Designing a minibinder against a Streptomyces PucR family regulator

A tryptophan on a β-strand, with helices nearby, marked the binding site on the target, a PucR family transcriptional regulator from Streptomyces. All structures and binding effects here were computed estimates, which only experiments could confirm.

Target sequence, possibly a single domain: MKTQPIPQLGPATALVQLLTEHPELPATEWSMSSVMPELRGFVYGAGMQALAEYAAVLGGTIRAAENTYVDQRQEVRAHRLSSVWRDVPVVITVSLPVAAEAVAA

Starting binder, 91 residues: SEERRRRFRAALEAEGEEEELEEIFFLTERDARRLVRWLRALKRATGMSAEQVFRQALREAGRPSGSLRAVFRYLRRRARRARRRRRRRRH

Here is the predicted structure of the unmutated complex.
Amino acid sequence: MKTQPIPQLGPATALVQLLTEHPELPATEWSMSSVMPELRGFVYGAGMQALAEYAAVLGGTIRAAENTYVDQRQEVRAHRLSSVWRDVPVVITVSLPVAAEAVAA
Amino acid sequence: SEERRRRFRAALEAEGEEEELEEIFFLTERDARRLVRWLRALKRATGMSAEQVFRQALREAGRPSGSLRAVFRYLRRRARRARRRRRRRRH
């Protein structure tokens, strides 16, 4: 019987390596898809500084999402760092209230 | 933790990725740091790499496509056992 590789093995290994090498990174909630071999992180209560800290380690490109959504009764926009680390796609997200974007976090 | 998953899921839904969300394993900051600590203990005790440990955990779960939750539980148990053995050897 053919076994299918579990897509989370690469991302889980990468996460362990990342946090071992850079224990100082911001507190982050992580997710891994069972479909795509991708590591995702969400930094609660953080702004663009947290993304800059991740970018210094991971490289990559920061982009603001086109759409907004409601979170905790506020209109917010996701800002995402898209990168590749040790051959694993990594996406780190912060969400900012739309009003806070004008102030330059 | 449920609120954090909801907020994370909402951010993903804003990108139109809802189909992939049904099969997502979430790992809290606390559990991610625990995982690192457990794997360090296991590497010290057994010499195995993180990849080797994950593969063994999948075999012990009894399915090649076993859930990552089951793997996480296995690693926690294994690391706690390894710590107890190391403490016993410090005589």

The binder's first helix lay across the target's sheet, its short strand paired with the target's Trp30 and Met32, and its later helices faced the target's helical surface. Each design was made from, and compared with, the best so far, called the incumbent. Substituted residues were always the binder's, and the residues they touched the target's.

1. The first design put phenylalanine in place of both Leu39, which touched the target's Val16, and Leu68, which touched Gln8 and Met32. It was level with the starting binder by the score and was not kept. Both rings retained those contacts, and Phe68 also reached Ala12, suggesting room for extra bulk but little reward.

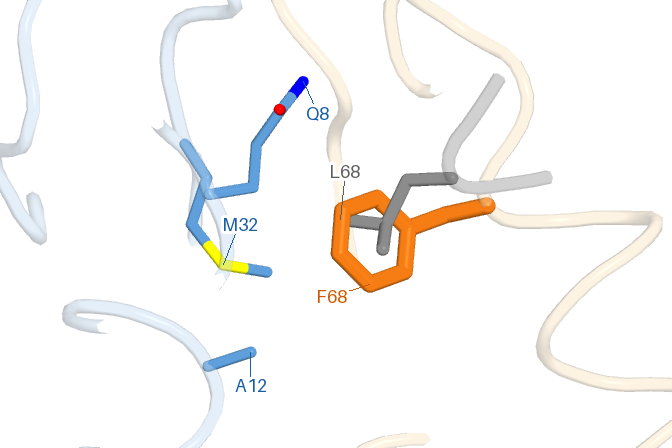
Phenylalanine in place of Leu68 near the target's Gln8, Ala12 and Met32, with the old side chain gray, the new one orange and target residues blue. Here and below, any dashes link polar atoms that lie close in one sampled model; some don't hold up in repeat predictions, and the text doesn't count them.

2. Arginine went in place of Glu15, a first-helix residue salt-bridged to the target's Arg40 and Arg80, and tyrosine in place of Leu58, which rested on Ile6. Superior by the score, this design became the incumbent. Arg15 paired with the target's Glu38, though close to both arginines, while Tyr58 stayed on Ile6. The binder's Glu22 also gained contacts with the target's Ser33 and Val35. Neither substitution could be credited alone.

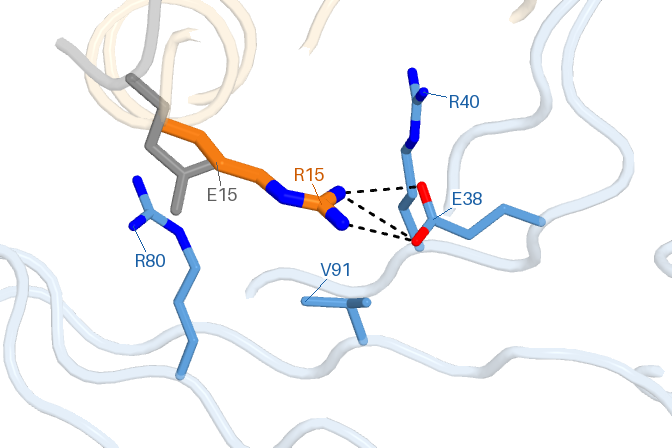
Arginine in place of Glu15, with the target's Glu38, Arg40 and Arg80.

3. Next came tyrosine in place of Arg15, the partner of the target's Glu38. The score showed no real difference, so arginine stayed. Tyr15 hydrogen-bonded to the backbone of Arg63, Ala78 and Arg80, perhaps offsetting the lost salt bridge and the contacts that the binder's Glu22 gave up.

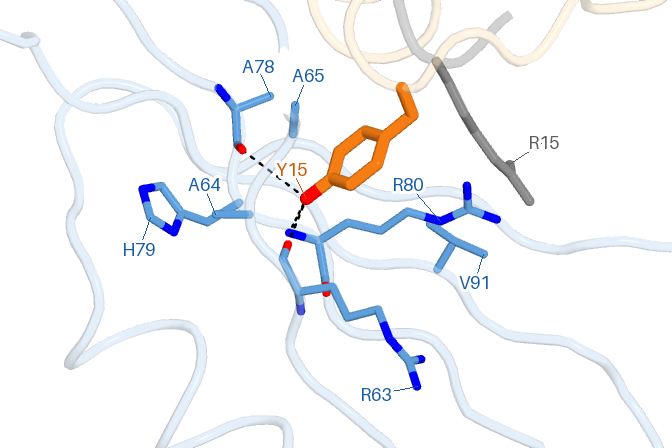
Tyrosine in place of Arg15, with the target's Arg63, Ala78 and Arg80.

4. This design had isoleucine in place of Phe25, backbone-paired with the target's Met32, and valine in place of Glu29, which hydrogen-bonded to the target's Thr28 and Glu29 from the second helix. It was far inferior by the score. Ile25 kept its pairing, but Val29 only leaned on Ala27 and Thr28. The lost hydrogen bonds were a plausible cause, though the binder's Glu22 also lost contacts.

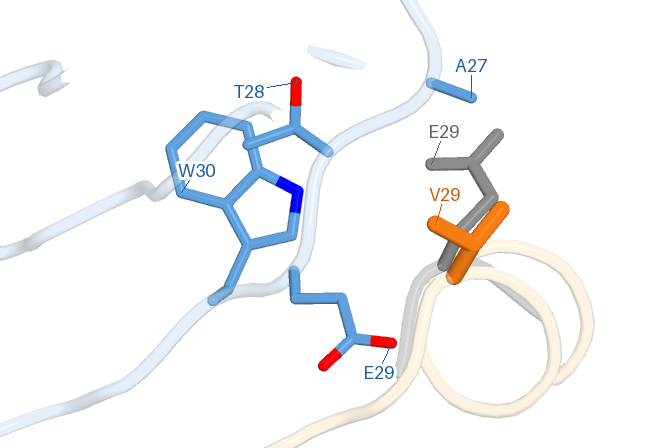
Valine in place of the binder's Glu29, with the target's Ala27, Thr28 and Glu29.

5. Threonine in place of the binder's Glu29, which bonded to the target's Thr28, was combined with alanine in place of Tyr58, which covered Ile6. By the score the result was greatly inferior, and no reliable binding arrangement emerged. Threonine, like valine, branches near the backbone and might have disturbed the hydrogen bonding, but the shortened side chain at 58 could also have been responsible.

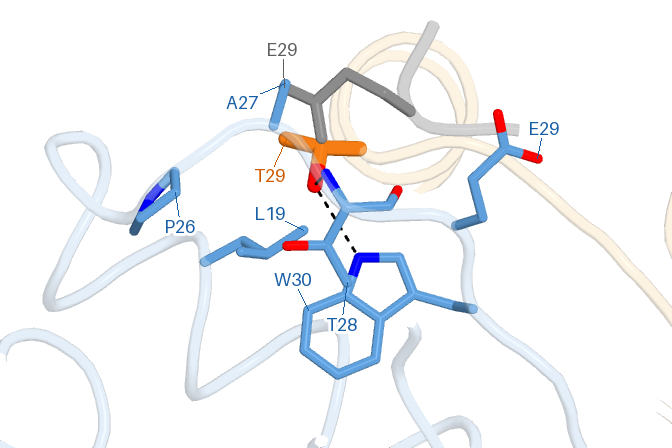
Threonine in place of the binder's Glu29, with the target's Ala27, Thr28 and Trp30.

6. Glutamine was put in place of Glu23, a loop residue bonded through its backbone to the target's Ser34, and tryptophan in place of Ala32, which grazed Leu15, Leu19 and Trp30. The design proved far inferior by the score, and its position on the target was uncertain. Crowding by the large ring in alanine's small space seemed the likelier explanation.

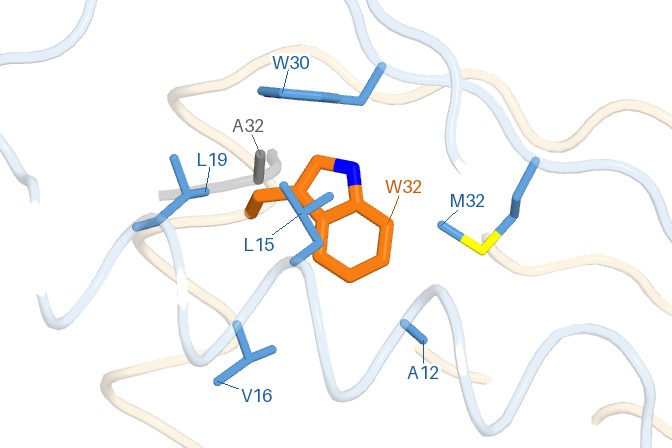
Tryptophan in place of Ala32, with the target's Leu15, Leu19 and Trp30.

7. With aspartate in place of Ala10, which touched the target's Tyr69, and lysine in place of Tyr58, which touched Ile6, the design was inferior by the score. Both contacts survived and Lys58 also reached Leu9, but the binder's Arg7 and Leu12 each lost some packing. Charges may have suited these uncharged neighbours poorly.

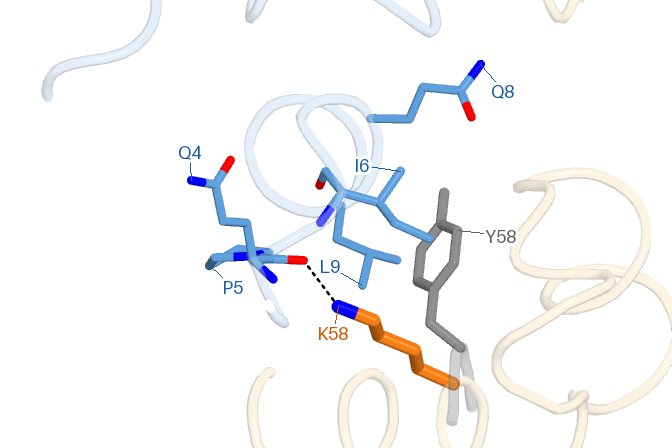
Lysine in place of Tyr58, with the target's Ile6, Gln8 and Leu9.

8. A single substitution put arginine in place of Leu27, the strand residue backbone-paired with the target's Trp30. This was far inferior by the score, and the complex could no longer be modelled with confidence. The position faced Ala12, Leu15 and Met32 as well, so arginine probably forced a charge into a hydrophobic pocket.

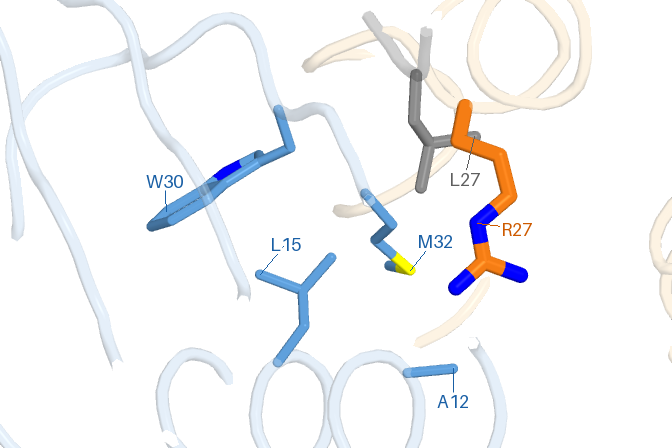
Arginine in place of Leu27, with the target's Ala12, Leu15, Trp30 and Met32.

9. Valine went in place of Phe8, which spread across the target's sheet from Glu29 to Ser31 and Arg40 to Phe42, and tryptophan in place of Leu35, which touched Val16. The score rated the design comparable, and the incumbent remained. Val8 made no lasting contact, while Trp35 met Ala12, Leu15, Val16 and Met32. Either the changes cancelled or Phe8 mattered less than its footprint suggested.

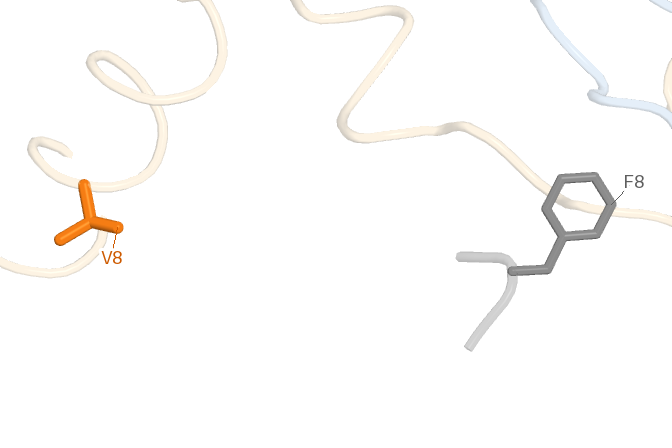
Valine in place of Phe8, with the old binder overlaid on the new pose and no target residue near enough to draw.

10. Two loops were altered, with aspartate in place of Glu22, which touched the target's Ser33 and Val35 and salt-bridged Arg40, and glutamine in place of Gly66, which brushed Gln8. The design came out inferior by the score. Neither new residue held a contact. Aspartate was probably too short, although losing glycine's flexibility could also have hurt.

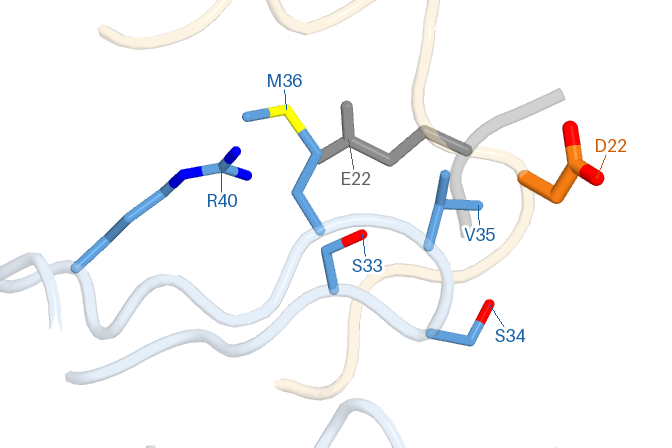
Aspartate in place of Glu22, with the target's Ser33, Val35 and Arg40.

11. The third helix received phenylalanine in place of Arg55, which skimmed the target's Leu9, and histidine in place of Tyr58, which lay on Ile6. The score did not separate this design from the incumbent, which stayed. Phe55 remained marginal, and His58 touched Ile6 and Leu9, apparently an adequate stand-in for the larger ring.

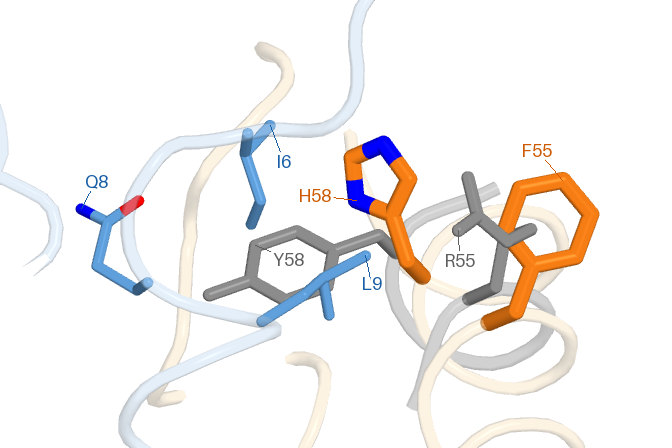
Phenylalanine in place of Arg55 and histidine in place of Tyr58, with the target's Ile6, Gln8 and Leu9.

12. Lysine was placed at two positions, in place of Arg15, salt-bridged to the target's Glu38, and in place of Leu27, paired with Trp30. The outcome was far inferior by the score, with no dependable placement of the binder. Since arginine alone at 27 had done the same, a buried charge was the main suspect.

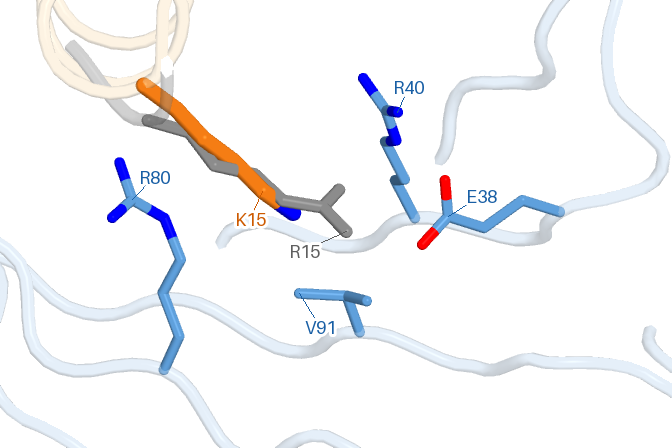
Lysine in place of Arg15, with the target's Glu38, Arg40 and Arg80.

13. Tryptophan in place of Phe8, the ring lying across the target's sheet, came with methionine in place of the binder's Arg40, which hardly reached Thr20. The design tied by the score and was set aside. Trp8 touched only the target's Ser31 and Arg40, while Met40 settled against Thr20. Again, a reduced footprint at position 8 carried no evident cost.

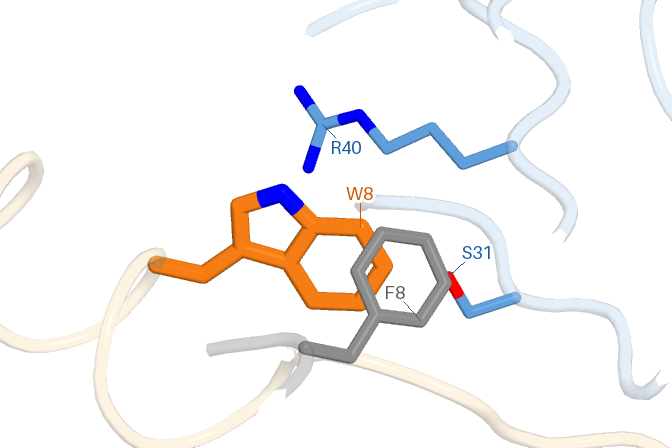
Tryptophan in place of Phe8, with the target's Ser31 and Arg40 and the old binder overlaid on the new pose.

14. Phenylalanine went in place of Leu12, which leaned on the target's Arg40. By the score little changed, and leucine was retained. The ring kept that contact and added Val91, so extra bulk here seemed tolerated without being useful.

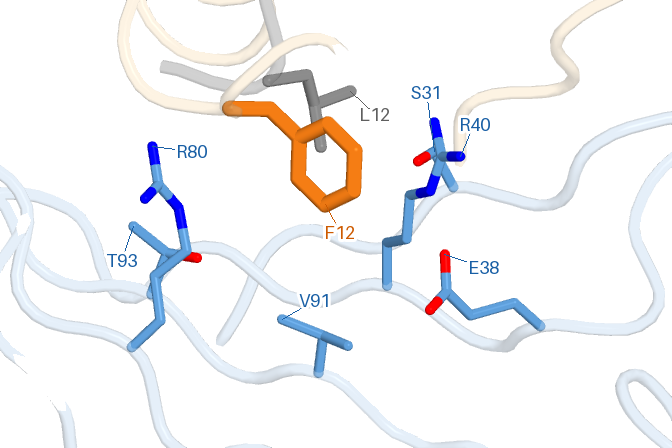
Phenylalanine in place of Leu12, with the target's Arg40 and Val91.

15. This design carried threonine in place of Phe25, the strand residue paired with the target's Met32. It was superior by the score and became the incumbent. The backbone pairing persisted, and the binder's Tyr58 gained a hydrogen bond to the target's Gln8. A small polar side chain may have let that neighbourhood settle, while branched residues like threonine generally suit strands.

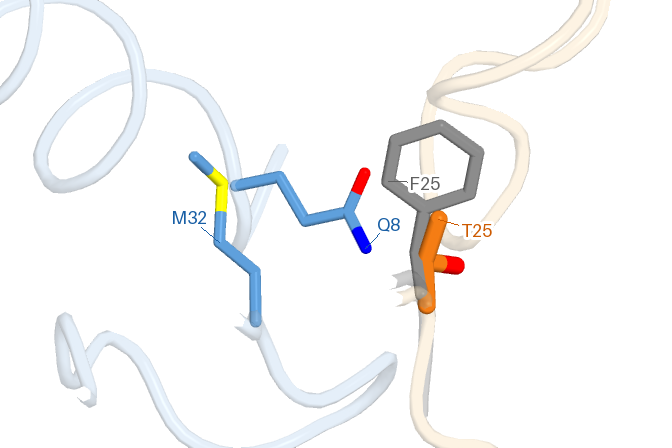
Threonine in place of Phe25, with the target's Gln8 and Met32.

16. Arginine was tried in place of Glu51, which lightly touched the target's Leu9 and Thr13. Neither superior nor inferior by the score, the design was dropped. Arg51 lay against Leu9 without forming a salt bridge, suggesting that the sign of the charge mattered little.

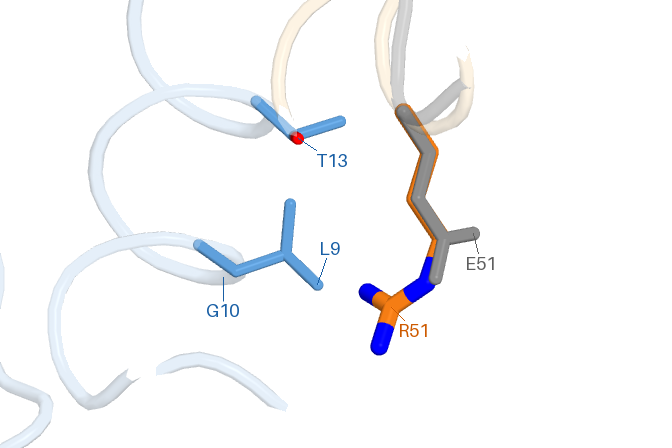
Arginine in place of Glu51, with the target's Leu9 and Thr13.

17. Isoleucine in place of Leu42, which had no regular target contact, accompanied phenylalanine in place of Leu68, which touched Met32. The score found this design superior, making it the incumbent. Neither position gained a partner, but the binder's Thr25 now hydrogen-bonded to the target's Gln8 and packed against Met32. Repacking within the binder may have helped. Phe68 had brought no gain in the first design, and neither substitution was tested alone.

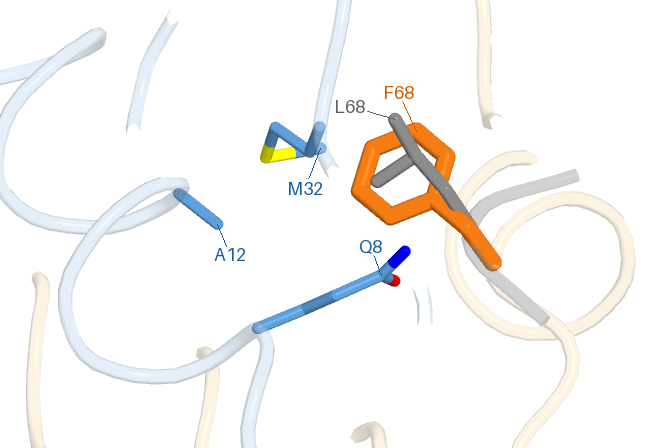
Phenylalanine in place of Leu68, with the target's Gln8, Ala12 and Met32.

18. Arginine went in place of Ala10, then just brushing the target's Tyr69, and valine in place of Glu23, bonded to Ser34. The design was equivalent by the score and was not adopted. Arg10 found no partner, and Val23 kept the Ser34 bonds, presumably because they needed only its backbone.

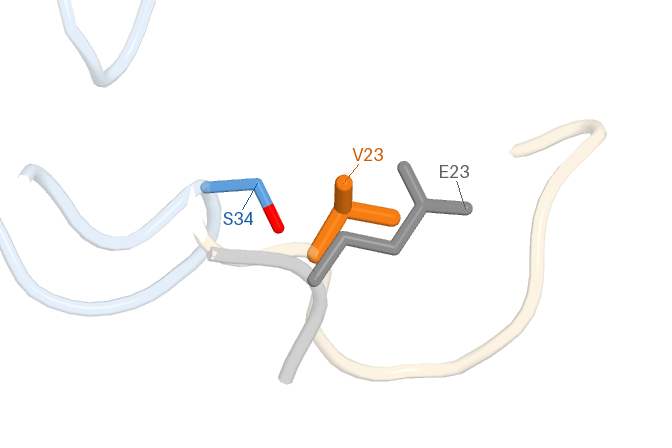
Valine in place of Glu23, with the target's Ser34.

19. Leucine was put in place of Phe8, which still covered the target's Trp30, Phe42 and their neighbours. The score was essentially unmoved, and phenylalanine stayed. Leu8 held no consistent contact, so this lone substitution suggested that the ring's broad packing added little to predicted binding.

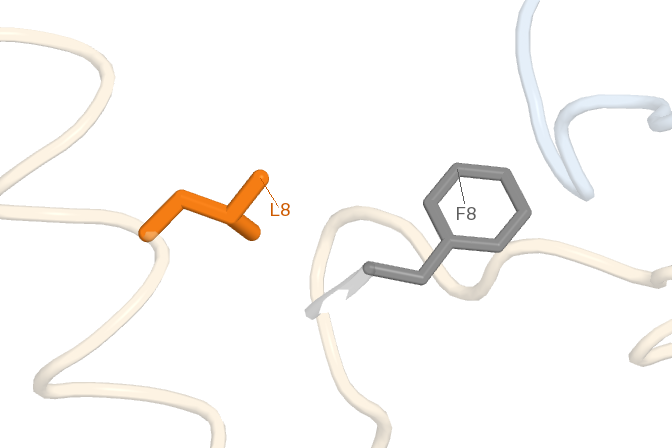
Leucine in place of Phe8, with the old binder overlaid on the new pose and no target residue within drawing range.

Design 17 was the best overall, far superior to the start by the score and with a confidently predicted interface. It carried Arg15, Thr25, Ile42, Tyr58 and Phe68.

Final sequence: SEERRRRFRAALEARGEEEELEEITFLTERDARRLVRWLRAIKRATGMSAEQVFRQAYREAGRPSGSFRAVFRYLRRRARRARRRRRRRRH

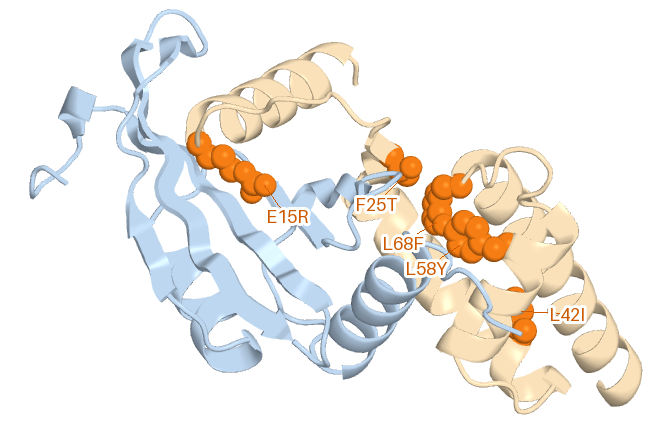
The final complex, with the target pale blue, the binder pale orange and side chains that differ from the start as orange spheres.

The predictions favored a binder that extended the target's sheet, pairing positions 23, 25 and 27 with the target's Ser34, Met32 and Trp30. Position 27 did best with hydrophobic leucine, and position 25 with threonine, within hydrogen-bonding reach of the target's Gln8. With less certainty, because the substitutions came in pairs, they favored glutamate at 22 to reach the target's Arg40, glutamate at 29 beside its Thr28, a small residue at 32, and a ring at 58 against its Ile6. Hydrophobic residues at 36, 39, 54 and 68 covered the target's nonpolar surface around Val16, Leu19 and Met32.

Binder positions 8, 12, 15 and 51 accepted alternatives, so a broad footprint was a poor guide to importance. The clearest thing to avoid was a positive charge at 27. The predictions also cautioned against bulk at 32, valine or threonine at 29, a shorter acid at 22, and alanine or lysine at 58.